Antibody Fv variants against a Nitrosomonas PEGA domain-containing protein

Target, from a PEGA domain-containing protein of Nitrosomonas: MALEFIVVQYPEKREVFIDGQLCGLTDATLYIQTGTHRFHLGEPKNYHPSEIVQTIWNTNPLEPAVIVFEKEVST

Starting Fv, numbered sequentially along each chain: VH: QVQLQQSGPRLVRPSQTLSLTCAISGDSVSSDLISWNWIRQSPSRGLEWLGYTLYFERWFNDYAVSVKSRITVNPDTSRNQFTLQLNSVTPEDTALYYCAREENHEGFDYWGQGTLVTVSS VL: QSALTQPASVSGSPGQSITISCTGTSSDIGYGDIVSWYQQHPDKAPKVLLYYVTKRPSGVSSRFSGSKSGNTASLTISGLQAEDQADYHCSSVTDKGYLVFGGGTKLTVL

Folding the sequences together gives this model.
Amino acid sequence: MALEFIVVQYPEKREVFIDGQLCGLTDATLYIQTGTHRFHLGEPKNYHPSEIVQTIWNTNPLEPAVIVFEKEVST
Amino acid sequence: QVQLQQSGPRLVRPSQTLSLTCAISGDSVSSDLISWNWIRQSPSRGLEWLGYTLYFERWFNDYAVSVKSRITVNPDTSRNQFTLQLNSVTPEDTALYYCAREENHEGFDYWGQGTLVTVSS
Amino acid sequence: QSALTQPASVSGSPGQSITISCTGTSSDIGYGDIVSWYQQHPDKAPKVLLYYVTKRPSGVSSRFSGSKSGNTASLTISGLQAEDQADYHCSSVTDKGYLVFGGGTKLTVL
């Protein structure tokens, strides 16, 4: 067992949901357990992809896993 | 040098709670990103990880699915130790119990001496 | 029983090399590299030999090496010595975040 470290990247500050629970903000280092997790930025769904499922392992505070969301092209 | 010293009863009756203690010297139970684990060993099941407690800005716990409803692992910073409580034991919980230290998935580098616990009427 | 499958026993002669396998699923082993190996002599606690599939803690002989391919991790012991006679256990952190062990392998040095 160990904690894993992630950063969710998005062009602006926004809430990050992991496995359905609000866990923090984009561009901050967040803590999760080793394993497969489901990431999304909640409503409104104006970003893509709408969710990311990824197995997170072998991270540390200096080298977090990076999860990237982008704004929907609507303007 | 890190040393882990176990204590606790060796005989527990069915339906009671098994409680074990692991005292730590040479390290702190609240050292960052060090997990403090309980592992048991029996002839029929081999080695079986039970759960841990870990400190990083706050306390984290996780437990094996097979015991999750019955187990608690608690740190005690004032005594520099951690405990196992396993509720509602049955004879299938008879095993040699170890406490063990792990840093960053680097394996269990220090182990207690082991405590053989028998669950019997 | 055990989530990871190891042979029940292996044997070798002094000076030979032997390999112990540890097989799981993609969820257990195939997805990642959090695999460890332990040596256990009679009436003693296990001692870590390898972690992250291949890495040796300080003080562990380079005669112990590891590898992983697909869902199978392997421990290789080269230049067998009498003191290598022991039980060997593999472990992995699954993609669900919990740790599982293999059933163990008894190594006999003939």

All structures and binding effects described here are computed, and none is measured.

Candidate 1 changes Y to L at light-chain position 31, in CDR-L1, where the tyrosine rests against target T55 and W57. Grafting this mutation onto the starting design is predicted to loosen its grip on the target. The variant cannot be placed with confidence, so the reason is uncertain, though the ring may supply packing that this loop needs. The starting design remains the reference, the best design so far and the base for the next candidate.

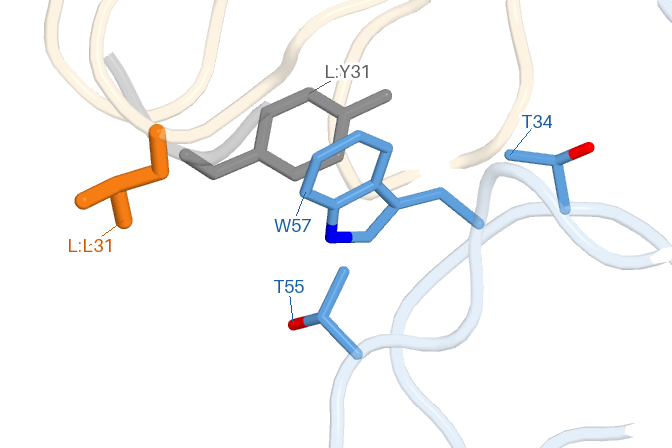
Y to L at light-chain position 31, overlaid on the reference pose, with the old side chain gray, the new one orange, and target T34, T55 and W57 blue. Each close-up shows one of several predicted models, with close polar atoms joined by dashes; a bond that most other predictions lack is treated as absent in the text.

Candidate 2 makes three heavy-chain mutations: Y to D at position 52 and F to Y at 56 in CDR-H2, and H to N at 105 in CDR-H3. Y52 touches target M1 and hydrogen-bonds to Q33, F56 covers target L3, F5 and Y31, and H105 touches target A2 and hydrogen-bonds to E4. The short version for this trio: better predicted binding. D52 lies against target M1 and hydrogen-bonds to its backbone, Y56 keeps the same partners, and N105 retains only target A2. Aspartate may suit the target's positively charged amino terminus, but no single mutation can be credited. All three enter the reference.

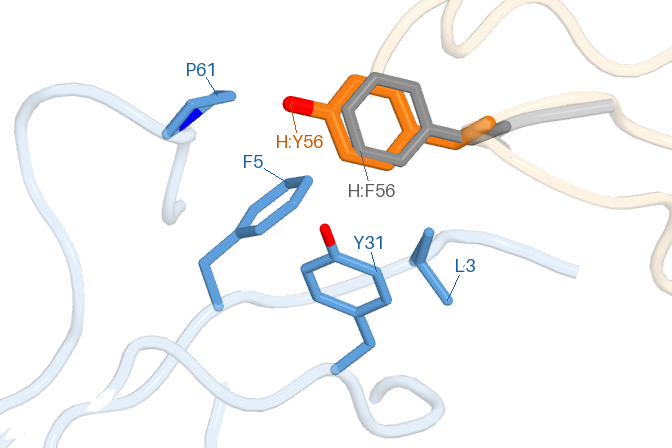
F to Y at heavy-chain position 56, with target L3, F5, Y31 and P61.

Candidate 3 changes heavy-chain D to L at position 52, L to M at 54 and N to W at 105. The old residues contact target M1, L3 and A2, respectively. For this variant, the computed strength of binding shrinks sharply. No reliable pose emerges. Losing the aspartate's hydrogen bond and crowding the target's first residues with tryptophan are both plausible causes.

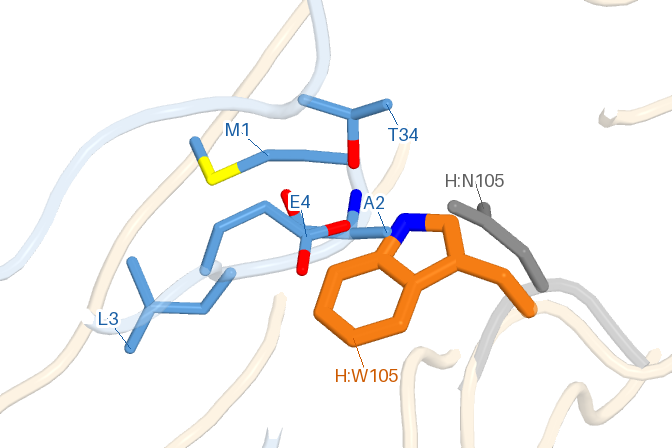
N to W at heavy-chain position 105, overlaid on the reference pose, with target M1 through E4 and T34.

Candidate 4 changes G to M at light-chain position 32, a CDR-L1 residue with no consistent target contact. The modelled complex binds far more tightly than the reference. M32 reaches target T34, G35, T55 and W57, while light-chain Y31 eases off target T55 and light-chain V93 off target T34. The flexible, nonpolar side chain probably fills space that glycine leaves empty between two stretches of the target. This becomes the reference.

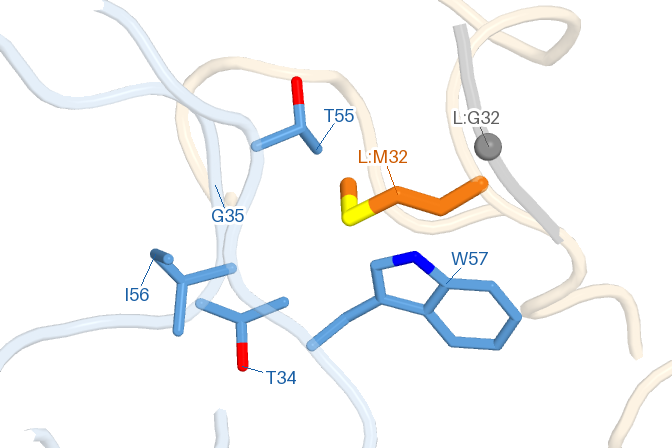
G to M at light-chain position 32, with target T34, G35, T55, I56 and W57.

Candidate 5 changes F to V at heavy-chain position 60, in CDR-H2, where the ring leans on target L3. Predicted affinity stays about the same. V60 makes no lasting contact, and heavy-chain L33 loses target P61, suggesting that both contacts are dispensable. The reference keeps F60.

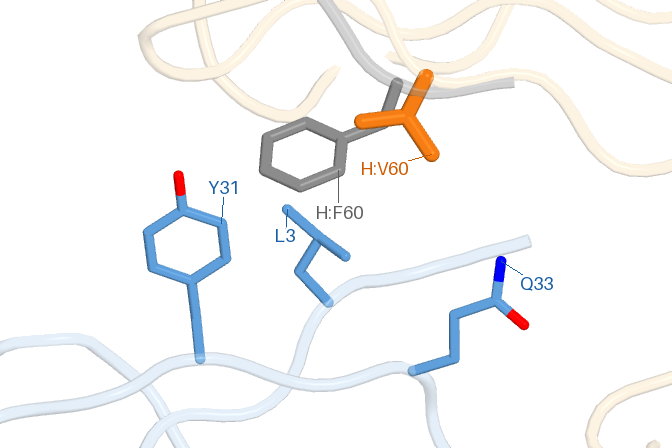
F to V at heavy-chain position 60, with target L3, Y31 and Q33.

Candidate 6 changes I to P at light-chain position 34, in CDR-L1, which sits against target W57. The mutation leaves the Fv a weaker binder in the prediction. Proline only grazes W57, so it probably gives up useful nonpolar packing, and its constrained backbone may also distort the loop.

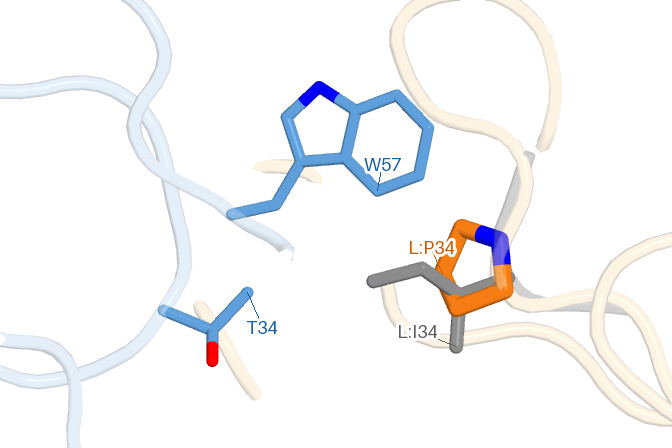
I to P at light-chain position 34, with target T34 and W57.

Candidate 7 changes heavy-chain N to W at position 104 and N to D at 105, plus light-chain M to F at 32. N104 has no regular partner, N105 by now touches target A2 and hydrogen-bonds to T34, and M32 spans target T34, G35, T55 and W57. Grafting these onto the reference greatly loosens its predicted grip. The pose is too uncertain to read. Either new ring might fit poorly, or target E4 might repel the aspartate, but the effects cannot be separated.

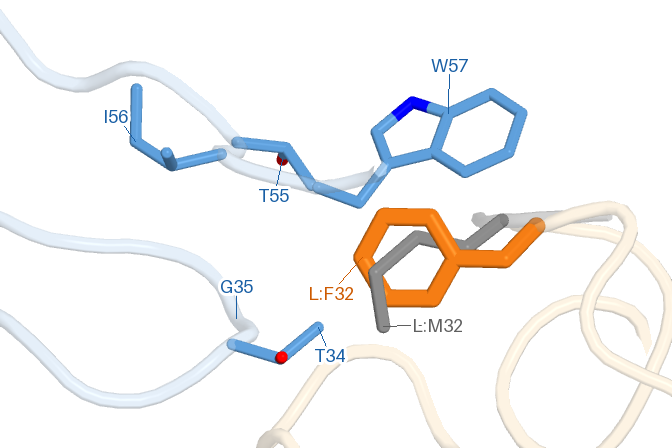
M to F at light-chain position 32, with target T34, G35, T55, I56 and W57.

Candidate 8 changes only M to L at light-chain position 32, which bridges target T34 and G35 to T55 and W57. The short version for leucine: binding is expected to be worse. It keeps T55 and W57 but misses T34 and G35, although heavy-chain Y56 gains target P61. Methionine's longer, unbranched shape seems to matter as well as its hydrophobicity.

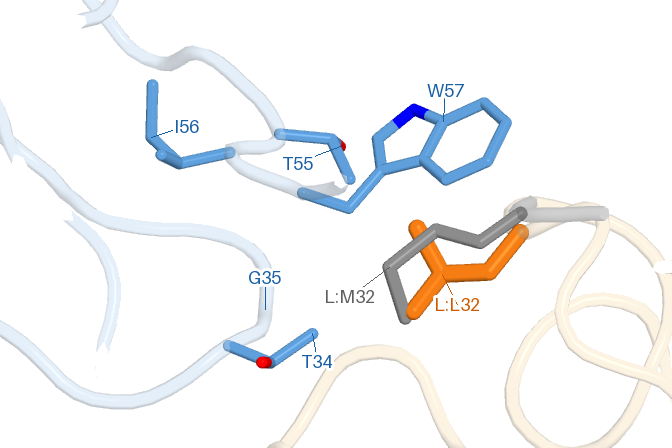
M to L at light-chain position 32, with target T34, G35, T55, I56 and W57.

Candidate 9 changes Y to F at light-chain position 52, in CDR-L2, which just brushes target N58. For this variant, the predicted strength of binding persists at about the same level. Phenylalanine makes the same glancing contact, so the hydroxyl appears to add little. The reference keeps tyrosine.

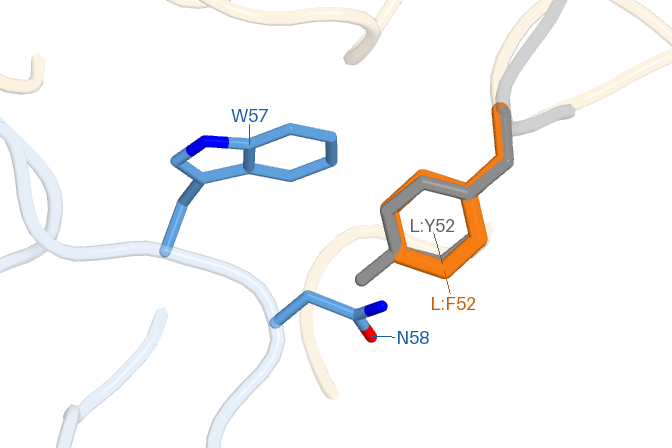
Y to F at light-chain position 52, with target W57 and N58.

Candidate 10 changes D to L at light-chain position 33, another CDR-L1 residue against target W57. The modelled complex binds far less tightly than the reference. Without a dependable pose, contacts do not explain the drop. Aspartate may help shape the loop or favor a partly solvated site.

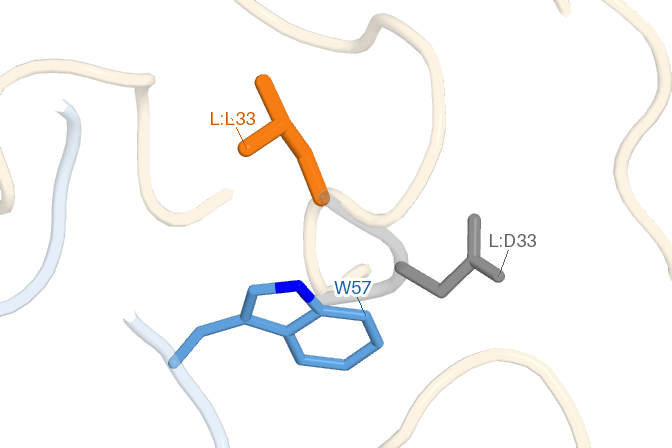
D to L at light-chain position 33, overlaid on the reference pose, with target W57.

Candidate 11 changes heavy-chain D to A at position 52 and E to W at 102 (CDR-H3), plus light-chain K to S at 96 (CDR-L3). D52 holds target M1 by packing and a hydrogen bond, E102 has no stable contact, and K96 skims target T34. Predicted affinity goes down. A52 only grazes target M1, as W102 does target M1 and A2, and S96 target T34. Heavy-chain S35 gains a hydrogen bond to the M1 backbone, while heavy-chain Y56 loses target L3. Removing the aspartate may contribute, though it is not tested alone.

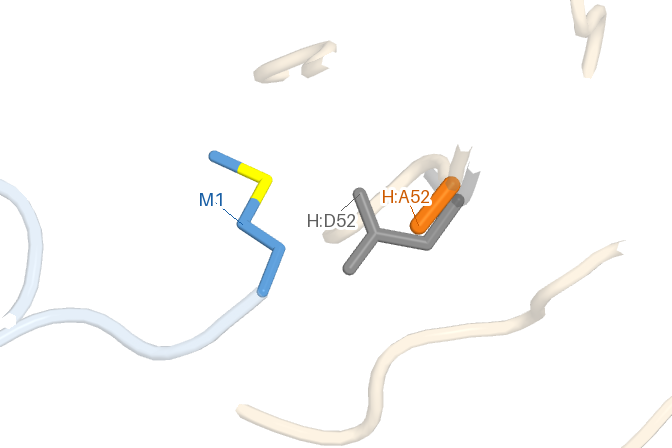
D to A at heavy-chain position 52, with target M1.

Candidate 12 changes D to L at light-chain position 95, in CDR-L3, whose backbone hydrogen-bonds to that of target T36. This is predicted to leave the Fv a much weaker binder. The variant has no trustworthy placement. Leucine could in principle make the same backbone bond, so the aspartate side chain may be what holds the loop in position.

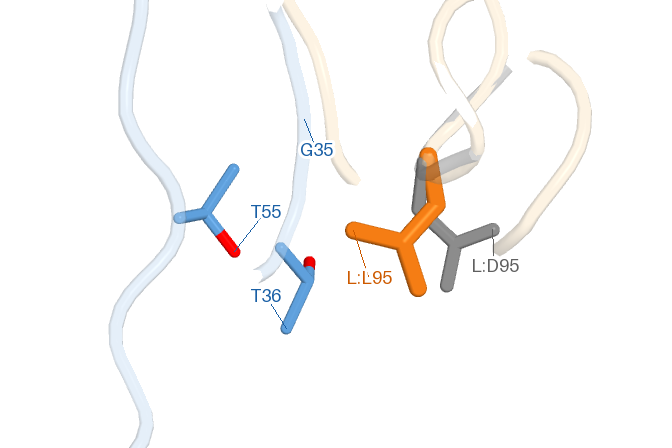
D to L at light-chain position 95, overlaid on the reference pose, with target G35, T36 and T55.

Candidate 13 changes G to I at light-chain position 97, in CDR-L3, which lightly touches target T34. Grafting it onto the reference greatly loosens the computed grip. I97 meets target M1, Q33 and H37, and light-chain V93 also picks up M1. However, heavy-chain D52 and D62 lose their packing against M1, and heavy-chain L33 loses target P61. The added bulk seems to disturb the heavy chain's hold on the target's amino terminus.

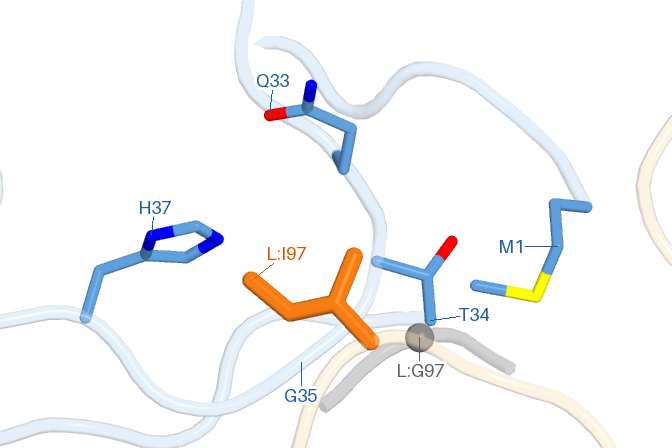
G to I at light-chain position 97, with target M1, Q33, T34, G35 and H37.

Candidate 14 changes Y to L at light-chain position 31, as candidate 1 does. In the current reference, the tyrosine only skims target T36 and T55. The short version for this mutation: better predicted binding. L31 faintly touches target T36, T55 and W57, and heavy-chain L33 loses target P61, neither of which explains the gain. Possibly the ring is useful beside glycine but becomes excess bulk once light-chain M32 covers that surface. Leucine joins the reference.

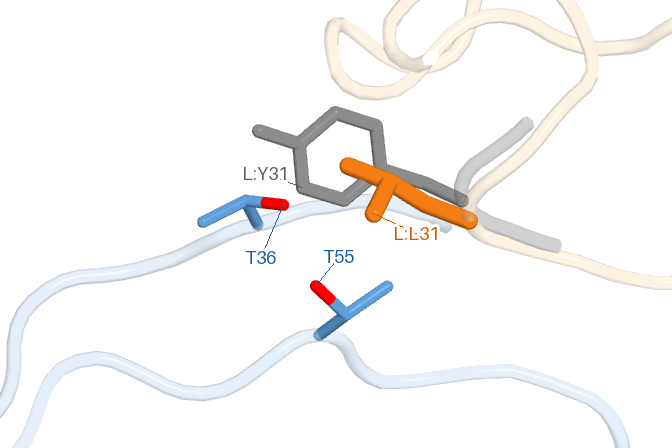
Y to L at light-chain position 31, with target T36 and T55.

Candidate 15 changes N to R at heavy-chain position 105, which hydrogen-bonds to target T34. For this variant, the predicted strength of binding shrinks. Arginine rests on target A2 without that bond, while heavy-chain L33 and Y56 gain target P61. A compact, neutral amide probably suits this site better than a long, charged side chain.

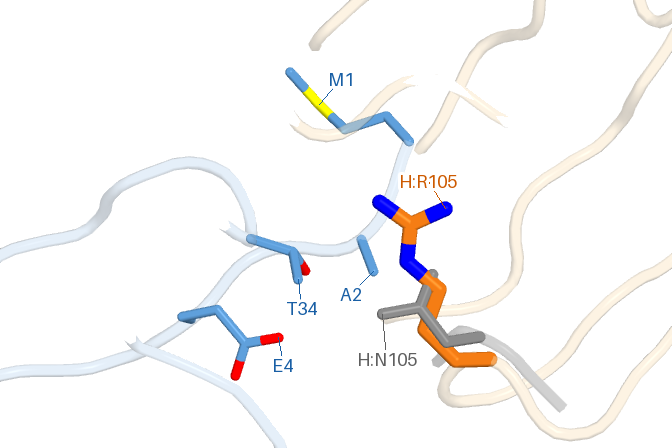
N to R at heavy-chain position 105, with target M1, A2, E4 and T34.

The best design overall is candidate 14, which carries heavy-chain D52, Y56 and N105 and light-chain L31 and M32. It is predicted to bind far better than the start, with moderate confidence in the modelled interface.

Final sequence: VH: QVQLQQSGPRLVRPSQTLSLTCAISGDSVSSDLISWNWIRQSPSRGLEWLGDTLYYERWFNDYAVSVKSRITVNPDTSRNQFTLQLNSVTPEDTALYYCAREENNEGFDYWGQGTLVTVSS VL: QSALTQPASVSGSPGQSITISCTGTSSDIGLMDIVSWYQQHPDKAPKVLLYYVTKRPSGVSSRFSGSKSGNTASLTISGLQAEDQADYHCSSVTDKGYLVFGGGTKLTVL

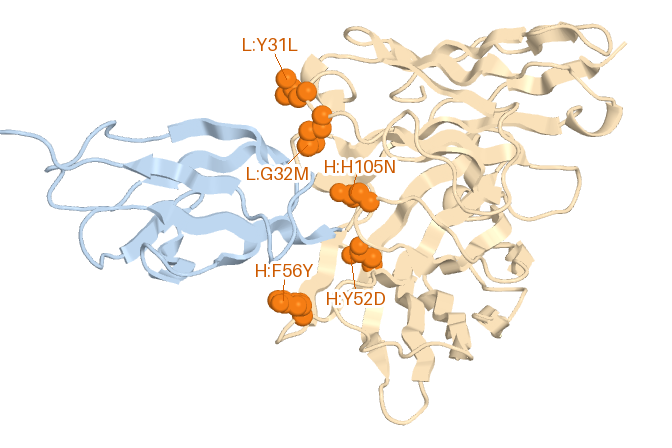
The final complex, with the target pale blue, the binder pale orange, and side chains that differ from the start as orange spheres.

On the light chain, the predictions favor a long, flexible, nonpolar residue at position 32, where methionine bridges target T34 and G35 to T55 and W57. With it in place, they prefer leucine to tyrosine at light-chain 31. They also favor keeping light-chain D33 and I34 against target W57, and D95 and G97 for backbone hydrogen bonds to target T36 and Q33. Leucine at light-chain 33 or 95, proline at 34 and isoleucine's bulk at 97 are best avoided.

On the heavy chain, the favored design covers target L3, F5 and Y31 with the nonpolar and aromatic L33, L54 and Y56. Polar residues supply hydrogen bonds: D52 to target M1, E57 to target Y31, D62 to target Q33 and N105 to target T34. Support for D52 comes only from combined mutations, and L33, E57 and D62 are never varied. Arginine at heavy-chain 105 is disfavored, whereas valine at heavy-chain 60 and phenylalanine at light-chain 52 make little predicted difference.